# Designing a minibinder for a Clostridium perfringens PAS domain

How does a small protein cover a greasy surface that spans both a helix and a sheet? That is the problem posed by this PAS domain S-box protein from Clostridium perfringens. Its site is rich in leucine and isoleucine, with aromatic and polar side chains nearby. Burying such a surface is generally favorable, provided the shapes match.

Target sequence: MNSNLLEVLLDNIPYSVWLIGIDSRFIFVNKYYSNALKLSKEEIIGKSLSEIYTKEVADEYIGNYKLVIEEGRPKLFSGYENGLGYPNGAFLECYLAPIKENGEIKCFLGILQDQSERKKYEEELINQKELLNTIVESIPDGIYHKDKNGKYLKCNDTLVNEYYKKIEKK

Starting binder, 79 residues: LNKSILSEKLMEQILEIVLEYVFDENRPKPKLPAIEPEIEAESEEDAKEQFKSVEALGNYIVEVEKVGEKTYRGRIKRR

Here is the predicted structure of the unmutated complex.
């Protein structure tokens, strides 16, 4: 009844969503996750992390669940990953939340977002700021202007600030 | 055993958490993604009633649009 509608809603979330048991076996995956892994839901559900991922990746993920258990609260993990689902690498942000019943953790909810495009944009902005600073530091002294209070400013500081404001609007 | 854990109540709970994550204004995001599930319904009113039956959607606006003969799209938005 409502279970079909609930699955349709979860399948329309444009992030990977899953539920994994304390036994490290998948209970639920949404369509976005199964598509990202290029596996059907049937090929994922019931399998462990070690059956889906390499030992190195599975061990890292198991470590993240242990941190959630130790702290008893949701945790956000991020980092650069390559492997199943991400053969060219991606900067991933993973939200892991314990699902509790009567104060006891019964399973874990995971939400994974690909942040590669945002991360690349931030790095480009940082690089542009560094390039601008290098260019401005090469400008000869003697270029000055006044602020609205009549105080003389070094051109270098003002030019850098105005350039960064212009870049941030893109 | 694991199937007995996946109940309608649990699915409501995880959907609520997922929507809170997606619409959290305090976390940096590159873009707010569009969440536009398509469902089968006999009318626009029926589609609205189906979306309203989901407790996790209670804090959101669902704009319903007809996109086929018996197919309706719900665009989920923060209030």
């Amino acid at each position: 009844m409502n279970s079909n509608l609930l699955e349709v809603l979860l399948d329309n979330i444009p992030y990977s969503v899953w539920l994994i048991g304390i036994d490290s076996r998948f209970i639920f995956v949404n369509k976005y996750y199964s598509n990202a892994l290029k596996l059907s839901k049937e090929e994922i559900i019931g399998k462990s992390l070690s059956e889906i991922y390499t030992k190195e990746v599975a061990d890292e993920y198991i470590g993240n669940y242990k941190l959630v258990i130790e702290e008893g609260r949701p945790k956000l993990f991020s980092g650069y990953e390559n492997g199943l689902g991400y053969p060219n690498g991606a900067f991933l942000e993973c939200y892991l939340a314990p699902i509790k019943e009567n104060g006891e953790i019964k399973c874990f909810l995971g939400i994974l977002q690909d942040q590669s495009e945002r991360k690349k944009y931030e790095e480009e902005l940082i690089n542009q700021k560094e390039l601008l600073n290098t260019i401005v530091e090469s400008i000869p002294d003697g270029i000055y202007h006044k602020d609205k209070n009549g105080k003389y400013l070094k051109c270098n500081d003002t030019l850098v600030n105005e350039y960064y404001k212009k870049i941030e609007k893109k | 055993l694991n199937k007995s854990i996946l109940s309608e109540k649990l699915m409501e709970q995880i959907l609520e958490i997922v929507l809170e994550y997606v619409f959290d204004e305090n976390r940096p995001k590159p873009k707010l993604p569009a969440i536009e599930p398509e469902i089968e319904a006999e009318s626009e009113e029926d589609a609205k009633e189906q979306f309203k039956s989901v407790e996790a959607l209670g804090n959101y606006i669902v704009e319903v649009e007809k996109v086929g003969e018996k197919t309706y799209r719900g665009r989920i938005k923060r209030r």

The binder lays its first helix across the site, and the following loop runs past the target's Asn12 to Tyr15. Every structure and binding effect here is computed, and none is measured. Each variant makes its swaps in the running best binder and is compared with it.

## Glutamine 13 to arginine, lysine 29 to glutamate

Suppose only variants that improve binding are worth keeping. Does glutamine 13 to arginine with lysine 29 to glutamate qualify?

Prediction: It qualifies; binding goes up.

In the first helix, Gln13 grazes target Ile99, while Arg13 makes no steady contact in this model. Loop position 29 skims target Arg118 before and after. Glutamate might suit that positive neighbor, but the contacts leave the gain unexplained, and neither swap can take sole credit. Both carry forward.

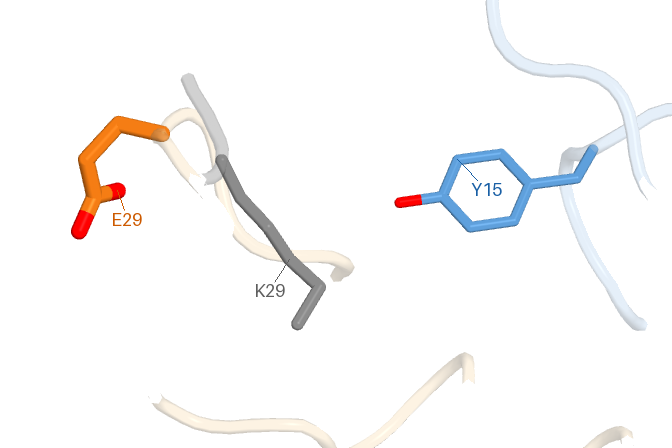
Lysine 29 to glutamate near target Tyr15, with the old side chain gray, the new one orange and target residues blue. Throughout, dashed lines are the polar contacts of just the one model drawn; only those that persist from model to model count as bonds in the text.

## Leucine 6 to asparagine

What does leucine 6 to asparagine do to binding?

Prediction: Improvement.

Leu6, early in the first helix, only brushes target Leu19, and Asn6 has no stable partner. A polar group may suit a position with so little to bury, though no new contact accounts for the gain. This variant becomes the running best.

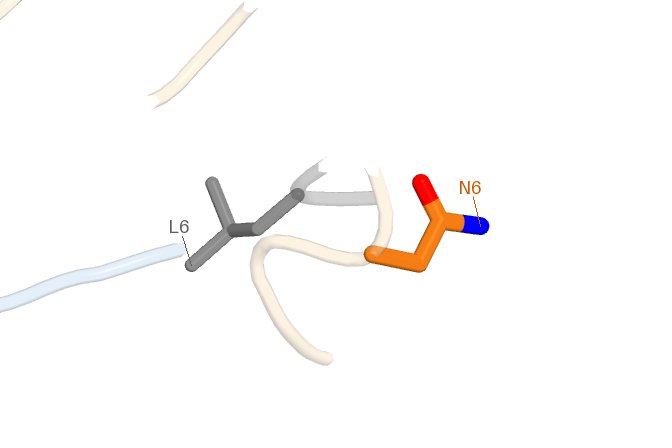
Leucine 6 to asparagine, with the old binder overlaid on the new pose.

## Serine 53 to leucine, isoleucine 76 to methionine

Are serine 53 to leucine and isoleucine 76 to methionine likely to reinforce the interaction?

Prediction: No, they likely undermine it badly.

Ser53, in the second helix, hardly reaches target Leu5; leucine settles against target Leu5 and Leu6. In the third strand, Met76 gives up isoleucine's faint contact with target Leu9. Meanwhile binder Val18 loses target Leu10 and Leu109, so added contact at the edge may cost the fit at the center. Either swap could be responsible.

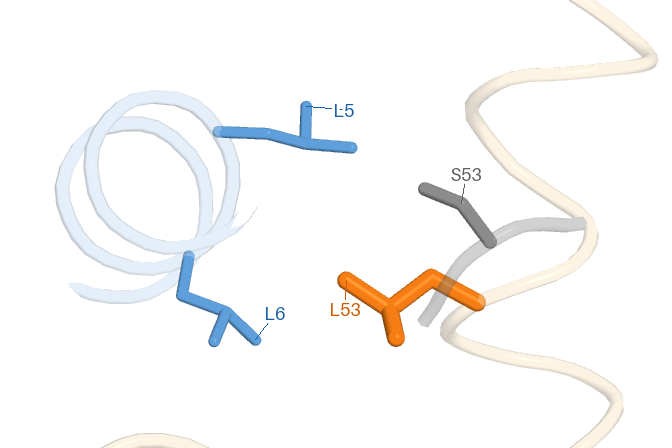
Serine 53 to leucine beside target Leu5 and Leu6, with the old binder overlaid.

## Methionine 11 to alanine, proline 37 to aspartate

Gain, loss or no change from methionine 11 to alanine with proline 37 to aspartate?

Prediction: A large loss.

From the first helix, Met11 reaches target Leu6, Glu7, Leu10 and Phe28; alanine meets only target Met1. In the loop, Pro37 rests on target Leu9 and Asn12, whereas aspartate hydrogen-bonds to Asn12 and lies against Val8 and Leu9. An emptied hydrophobic space and a charge beside greasy residues are both plausible costs.

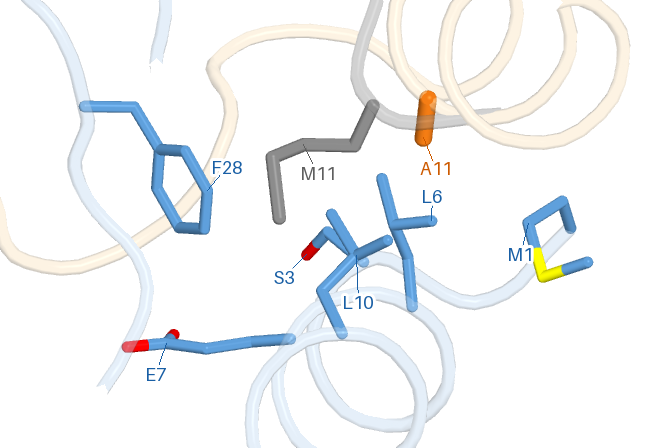
Methionine 11 to alanine among target Met1, Leu6, Glu7, Leu10 and Phe28.

## Valine 18 to tyrosine

What does valine 18 to tyrosine mean for target engagement?

Prediction: Probably much weaker engagement.

Val18, on the first helix, nestles among target Leu10, Ile13, Val17, Leu109 and Ile111. Tyrosine reaches just Ile13 and Tyr15. The ring appears too large for this hollow and disturbs its neighbors: binder Tyr21 loses target Ile111, and binder Val22 loses target Tyr15.

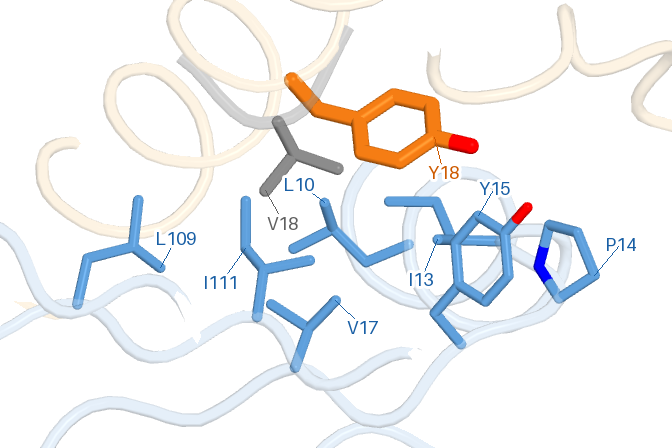
Valine 18 to tyrosine among target Leu10, Ile13, Tyr15, Val17, Leu109 and Ile111.

## Arginine 13 to leucine

Would you expect arginine 13 to leucine to help the binder engage?

Prediction: No, it should hinder engagement.

As modelled in the running best, Arg13 lies against target Ile99 and hydrogen-bonds to the backbone of target Lys100. Leucine keeps the Ile99 contact, but its side chain cannot donate a hydrogen bond, which plausibly explains the decline.

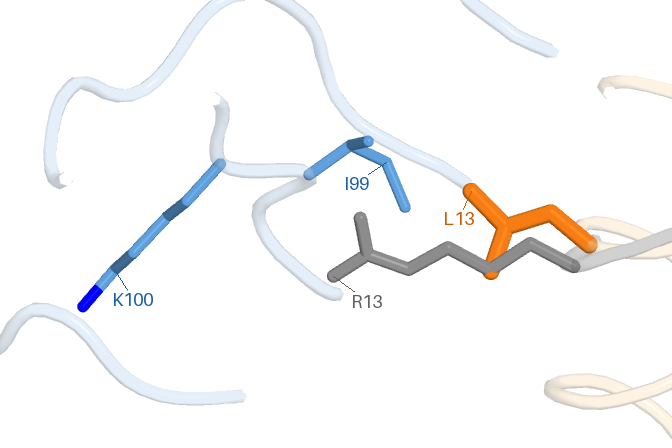
Arginine 13 to leucine beside target Ile99 and Lys100.

## Lysine 66 to arginine

If the requirement is better binding, does lysine 66 to arginine qualify?

Prediction: It doesn't; binding is about flat.

Neither side chain at this second-strand position holds on to the target, and the positive charge is preserved. Lysine stays.

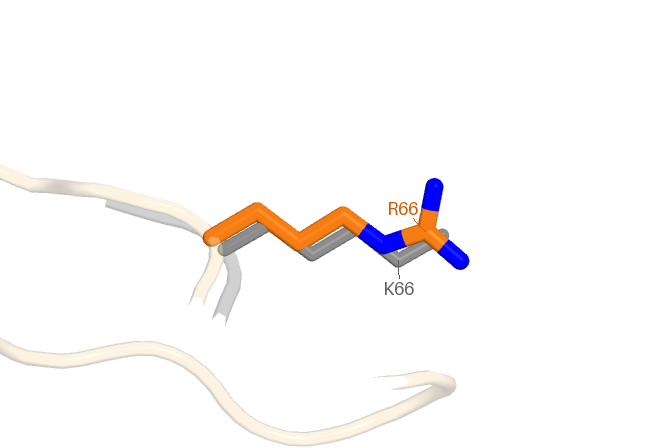
Lysine 66 to arginine, with no target residue close enough to draw.

## Leucine 1 to tyrosine

Can you sum up the binding effect of leucine 1 to tyrosine?

Prediction: None.

At the binder's amino terminus, neither residue finds a lasting target contact. With nothing to settle against, an aromatic ring seems to offer little, and leucine remains.

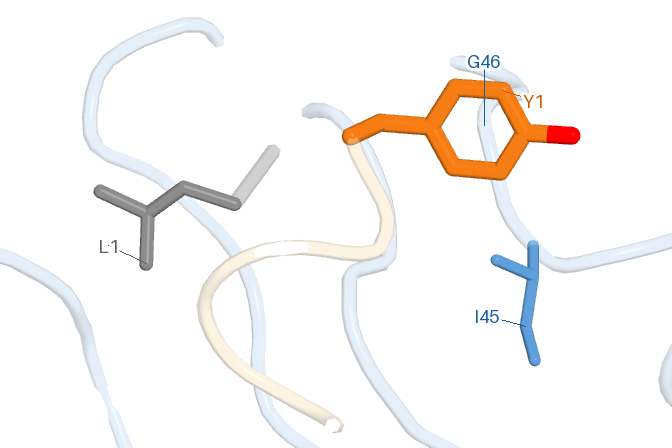
Leucine 1 to tyrosine near target Ile45 and Gly46, with the old binder overlaid.

## Valine 22 to isoleucine

Is valine 22 to isoleucine likely to reinforce the interaction?

Prediction: No, it likely weakens it sharply.

Both residues touch target Tyr15 from late in the first helix. With isoleucine, however, binder Val18 loses target Leu10, and binder Leu32 loses target Pro14. One extra carbon may be enough to wedge a snug interface apart.

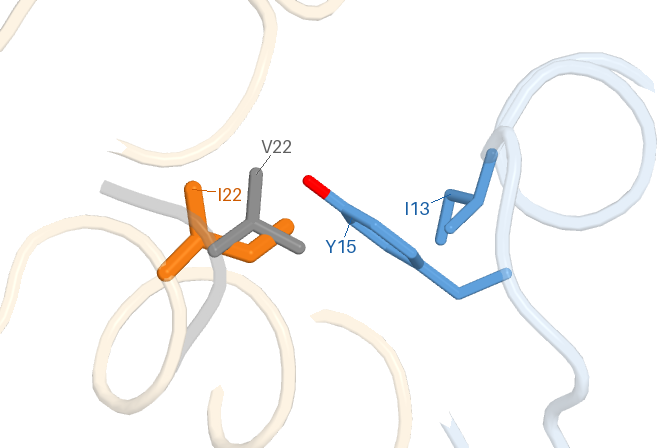
Valine 22 to isoleucine beside target Ile13 and Tyr15.

## Isoleucine 35 to valine

Does isoleucine 35 to valine bring gain, loss or no change?

Prediction: Loss.

This loop residue leans on target Ile13 in both forms, but the shorter valine presumably covers it less fully. Binder Pro28 also parts from target Arg118.

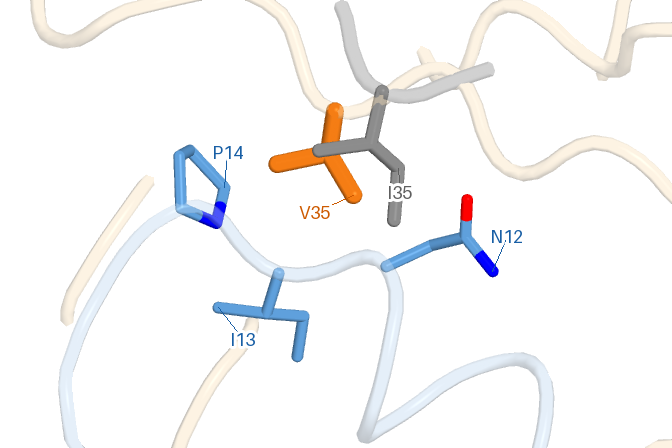
Isoleucine 35 to valine beside target Asn12, Ile13 and Pro14.

## Arginine 27 to methionine

How does target engagement respond to arginine 27 to methionine?

Prediction: It is probably stronger.

In the loop, Arg27 forms a salt bridge with target Glu93 and a hydrogen bond with target Gln113. Methionine has no steady target contact. Elsewhere, the backbone of binder Glu36 gains a hydrogen bond to target Asn12, while binder Pro28 and Phe51 lose contacts. Exposed salt bridges compete with water and can be worth little, so perhaps the loop settles better without this one. Met27 joins the running best.

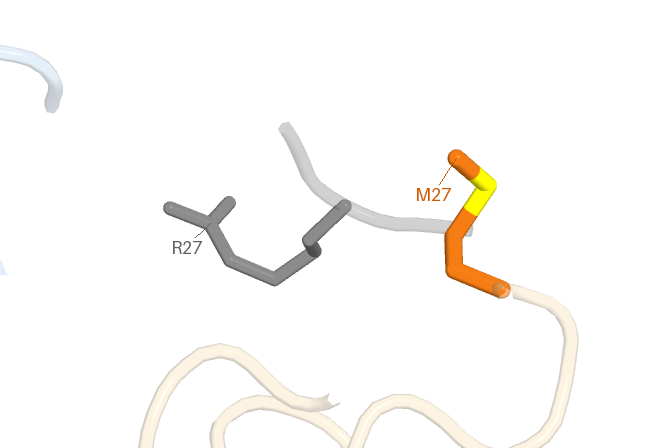
Arginine 27 to methionine, with the old binder overlaid on the new pose.

## Lysine 31 to alanine

Should lysine 31 to alanine help the binder engage?

Prediction: No, it should hinder engagement severely.

Lys31, in the loop, only skims target Tyr15 and Gln113, and alanine makes no steady contact. That hardly explains so large a drop. The effect may be indirect, since binder Met11 loses target Leu6 and Leu10 as the first helix's contacts rearrange.

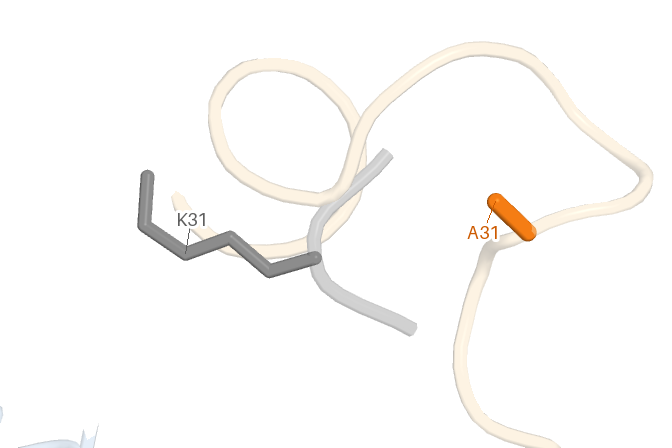
Lysine 31 to alanine, with the old binder overlaid on the new pose.

## Isoleucine 35 to leucine

Does isoleucine 35 to leucine qualify as an improvement in binding?

Prediction: It doesn't; binding is essentially level.

Leucine keeps the contact with target Ile13. Binder Lys31 gains a backbone hydrogen bond to target Tyr15, while binder Ile14 loses target Phe28. Set beside valine, this suggests that size matters more here than branching. Isoleucine is retained.

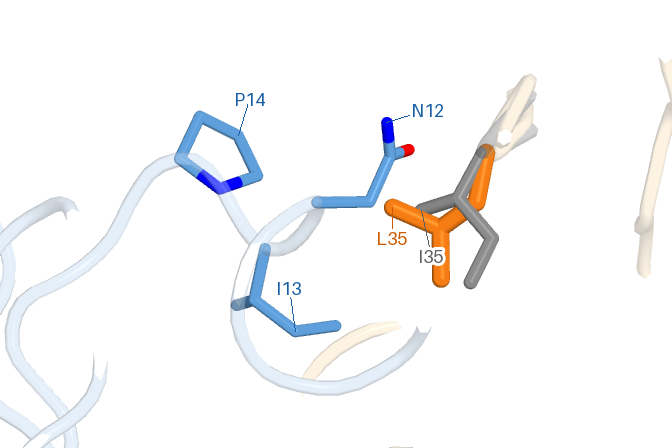
Isoleucine 35 to leucine beside target Asn12, Ile13 and Pro14.

## Tyrosine 21 to threonine, isoleucine 35 to histidine

Briefly, what happens to binding with tyrosine 21 to threonine and isoleucine 35 to histidine?

Prediction: Steep decline.

Tyr21, on the first helix, contacts target Tyr15, Tyr95 and Ile111 and hydrogen-bonds to Gln113. Ile35 covers target Ile13. With both replaced, the binder cannot be placed reliably, so the new contacts are unknown and the blame cannot be divided.

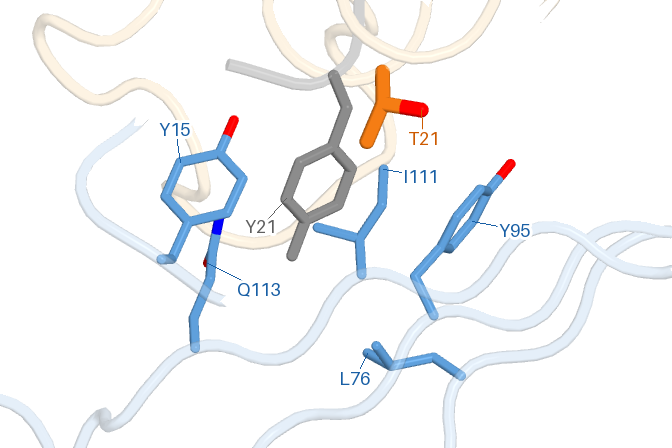
Tyrosine 21 to threonine near target Tyr15, Tyr95, Ile111 and Gln113.

## Tyrosine 21 to threonine alone

Is the interaction likely to be reinforced by tyrosine 21 to threonine on its own?

Prediction: No, it is likely undermined heavily.

Threonine still touches target Tyr95 and Ile111, but loses Tyr15 and the hydrogen bond to Gln113. Binder Val18 also slips from target Leu10 and Leu109. The tyrosine's breadth and reach seem to steady the helix, and this swap is damaging even without His35.

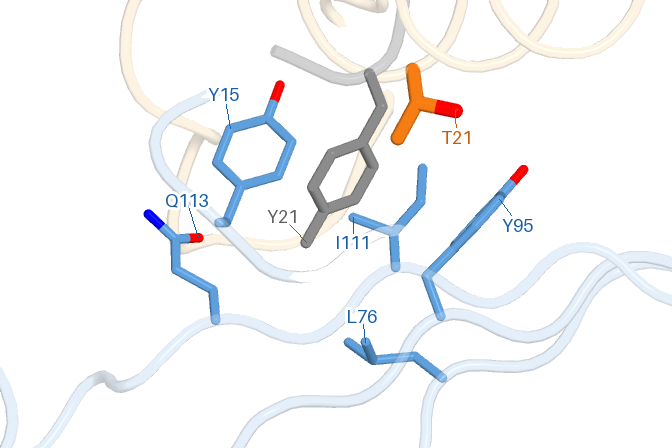
Tyrosine 21 to threonine near target Tyr15, Leu76, Tyr95, Ile111 and Gln113.

## Proline 37 to arginine, isoleucine 76 to methionine

Gain, loss or no change from proline 37 to arginine with isoleucine 76 to methionine?

Prediction: A heavy loss.

Arg37 trades proline's contact with target Asn12 for Val8, keeping Leu9, and Met76 again has no steady partner. The binder shifts, and its Met11, Leu15 and Val18 each lose hydrophobic contact. Proline's rigidity may help hold the loop, but neither swap is tested alone.

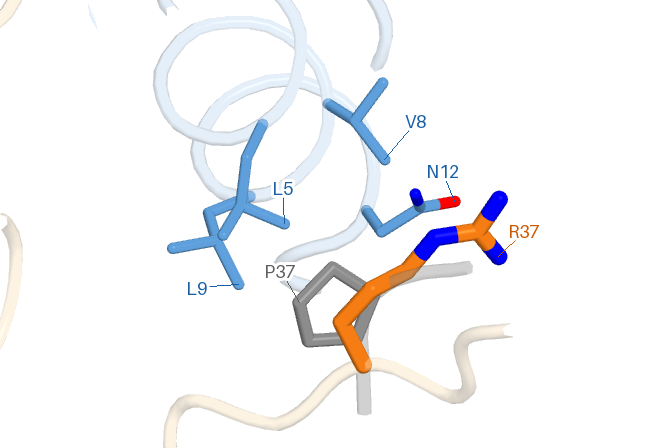
Proline 37 to arginine beside target Leu5, Val8, Leu9 and Asn12.

## Glutamate 8 to glutamine

Would you expect glutamate 8 to glutamine to help engagement?

Prediction: No, engagement seems unaffected.

Glu8, in the first helix, lightly touches target Met1, Asn2 and Leu6; glutamine grazes Met1 and Leu6. Charge apparently matters little at this fringe, and glutamate stays.

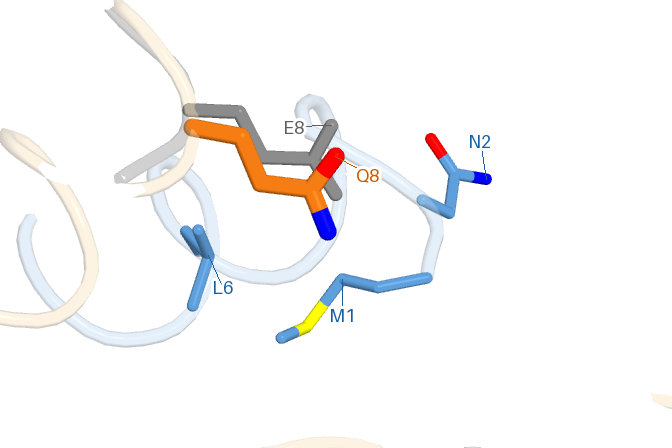
Glutamate 8 to glutamine near target Met1, Asn2 and Leu6.

## What this target wants from a binder

The best design carries leucine 6 to asparagine, glutamine 13 to arginine, arginine 27 to methionine and lysine 29 to glutamate. It is predicted to bind far better than the start, with a confidently modelled interface.

Final binder: LNKSINSEKLMERILEIVLEYVFDENMPEPKLPAIEPEIEAESEEDAKEQFKSVEALGNYIVEVEKVGEKTYRGRIKRR

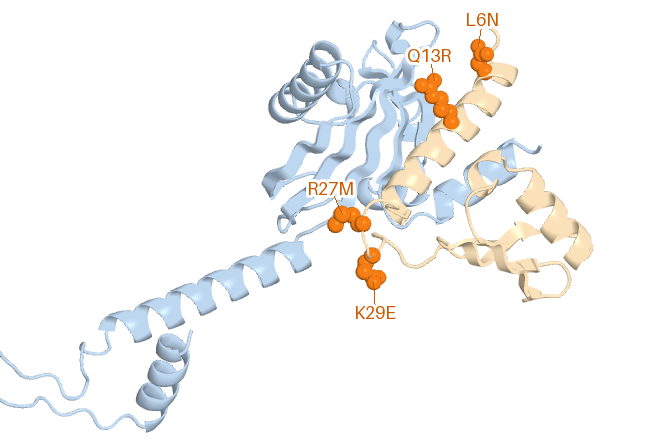
The final complex, with the target pale blue, the binder pale orange and the changed side chains as orange spheres.

The predictions favor a closely fitted hydrophobic helix face. Binder Leu10, Met11, Ile14, Leu15, Ile17 and Val18 cover the patch around target Leu10, Leu19, Phe28 and Leu109. Positions 18 and 22 suit compact valines, and position 21 suits a tyrosine that spans target Tyr15, Tyr95 and Ile111 and reaches Gln113. At position 13, arginine's hydrogen bond to the target backbone is preferred to leucine's purely greasy contact.

In the binder's loops, Leu32, Pro37 and Val54 extend the nonpolar cover, and position 35 favors isoleucine or leucine against target Ile13. Lys31 is best kept despite its light contact. At the margins, the predictions prefer Asn6 and Met27, although neither holds the target directly.

They argue against adding bulk at 18 or 22 and against trimming 21, 31 or 35. They also caution, on paired swaps only, against shrinking Met11 or placing a charge at 37.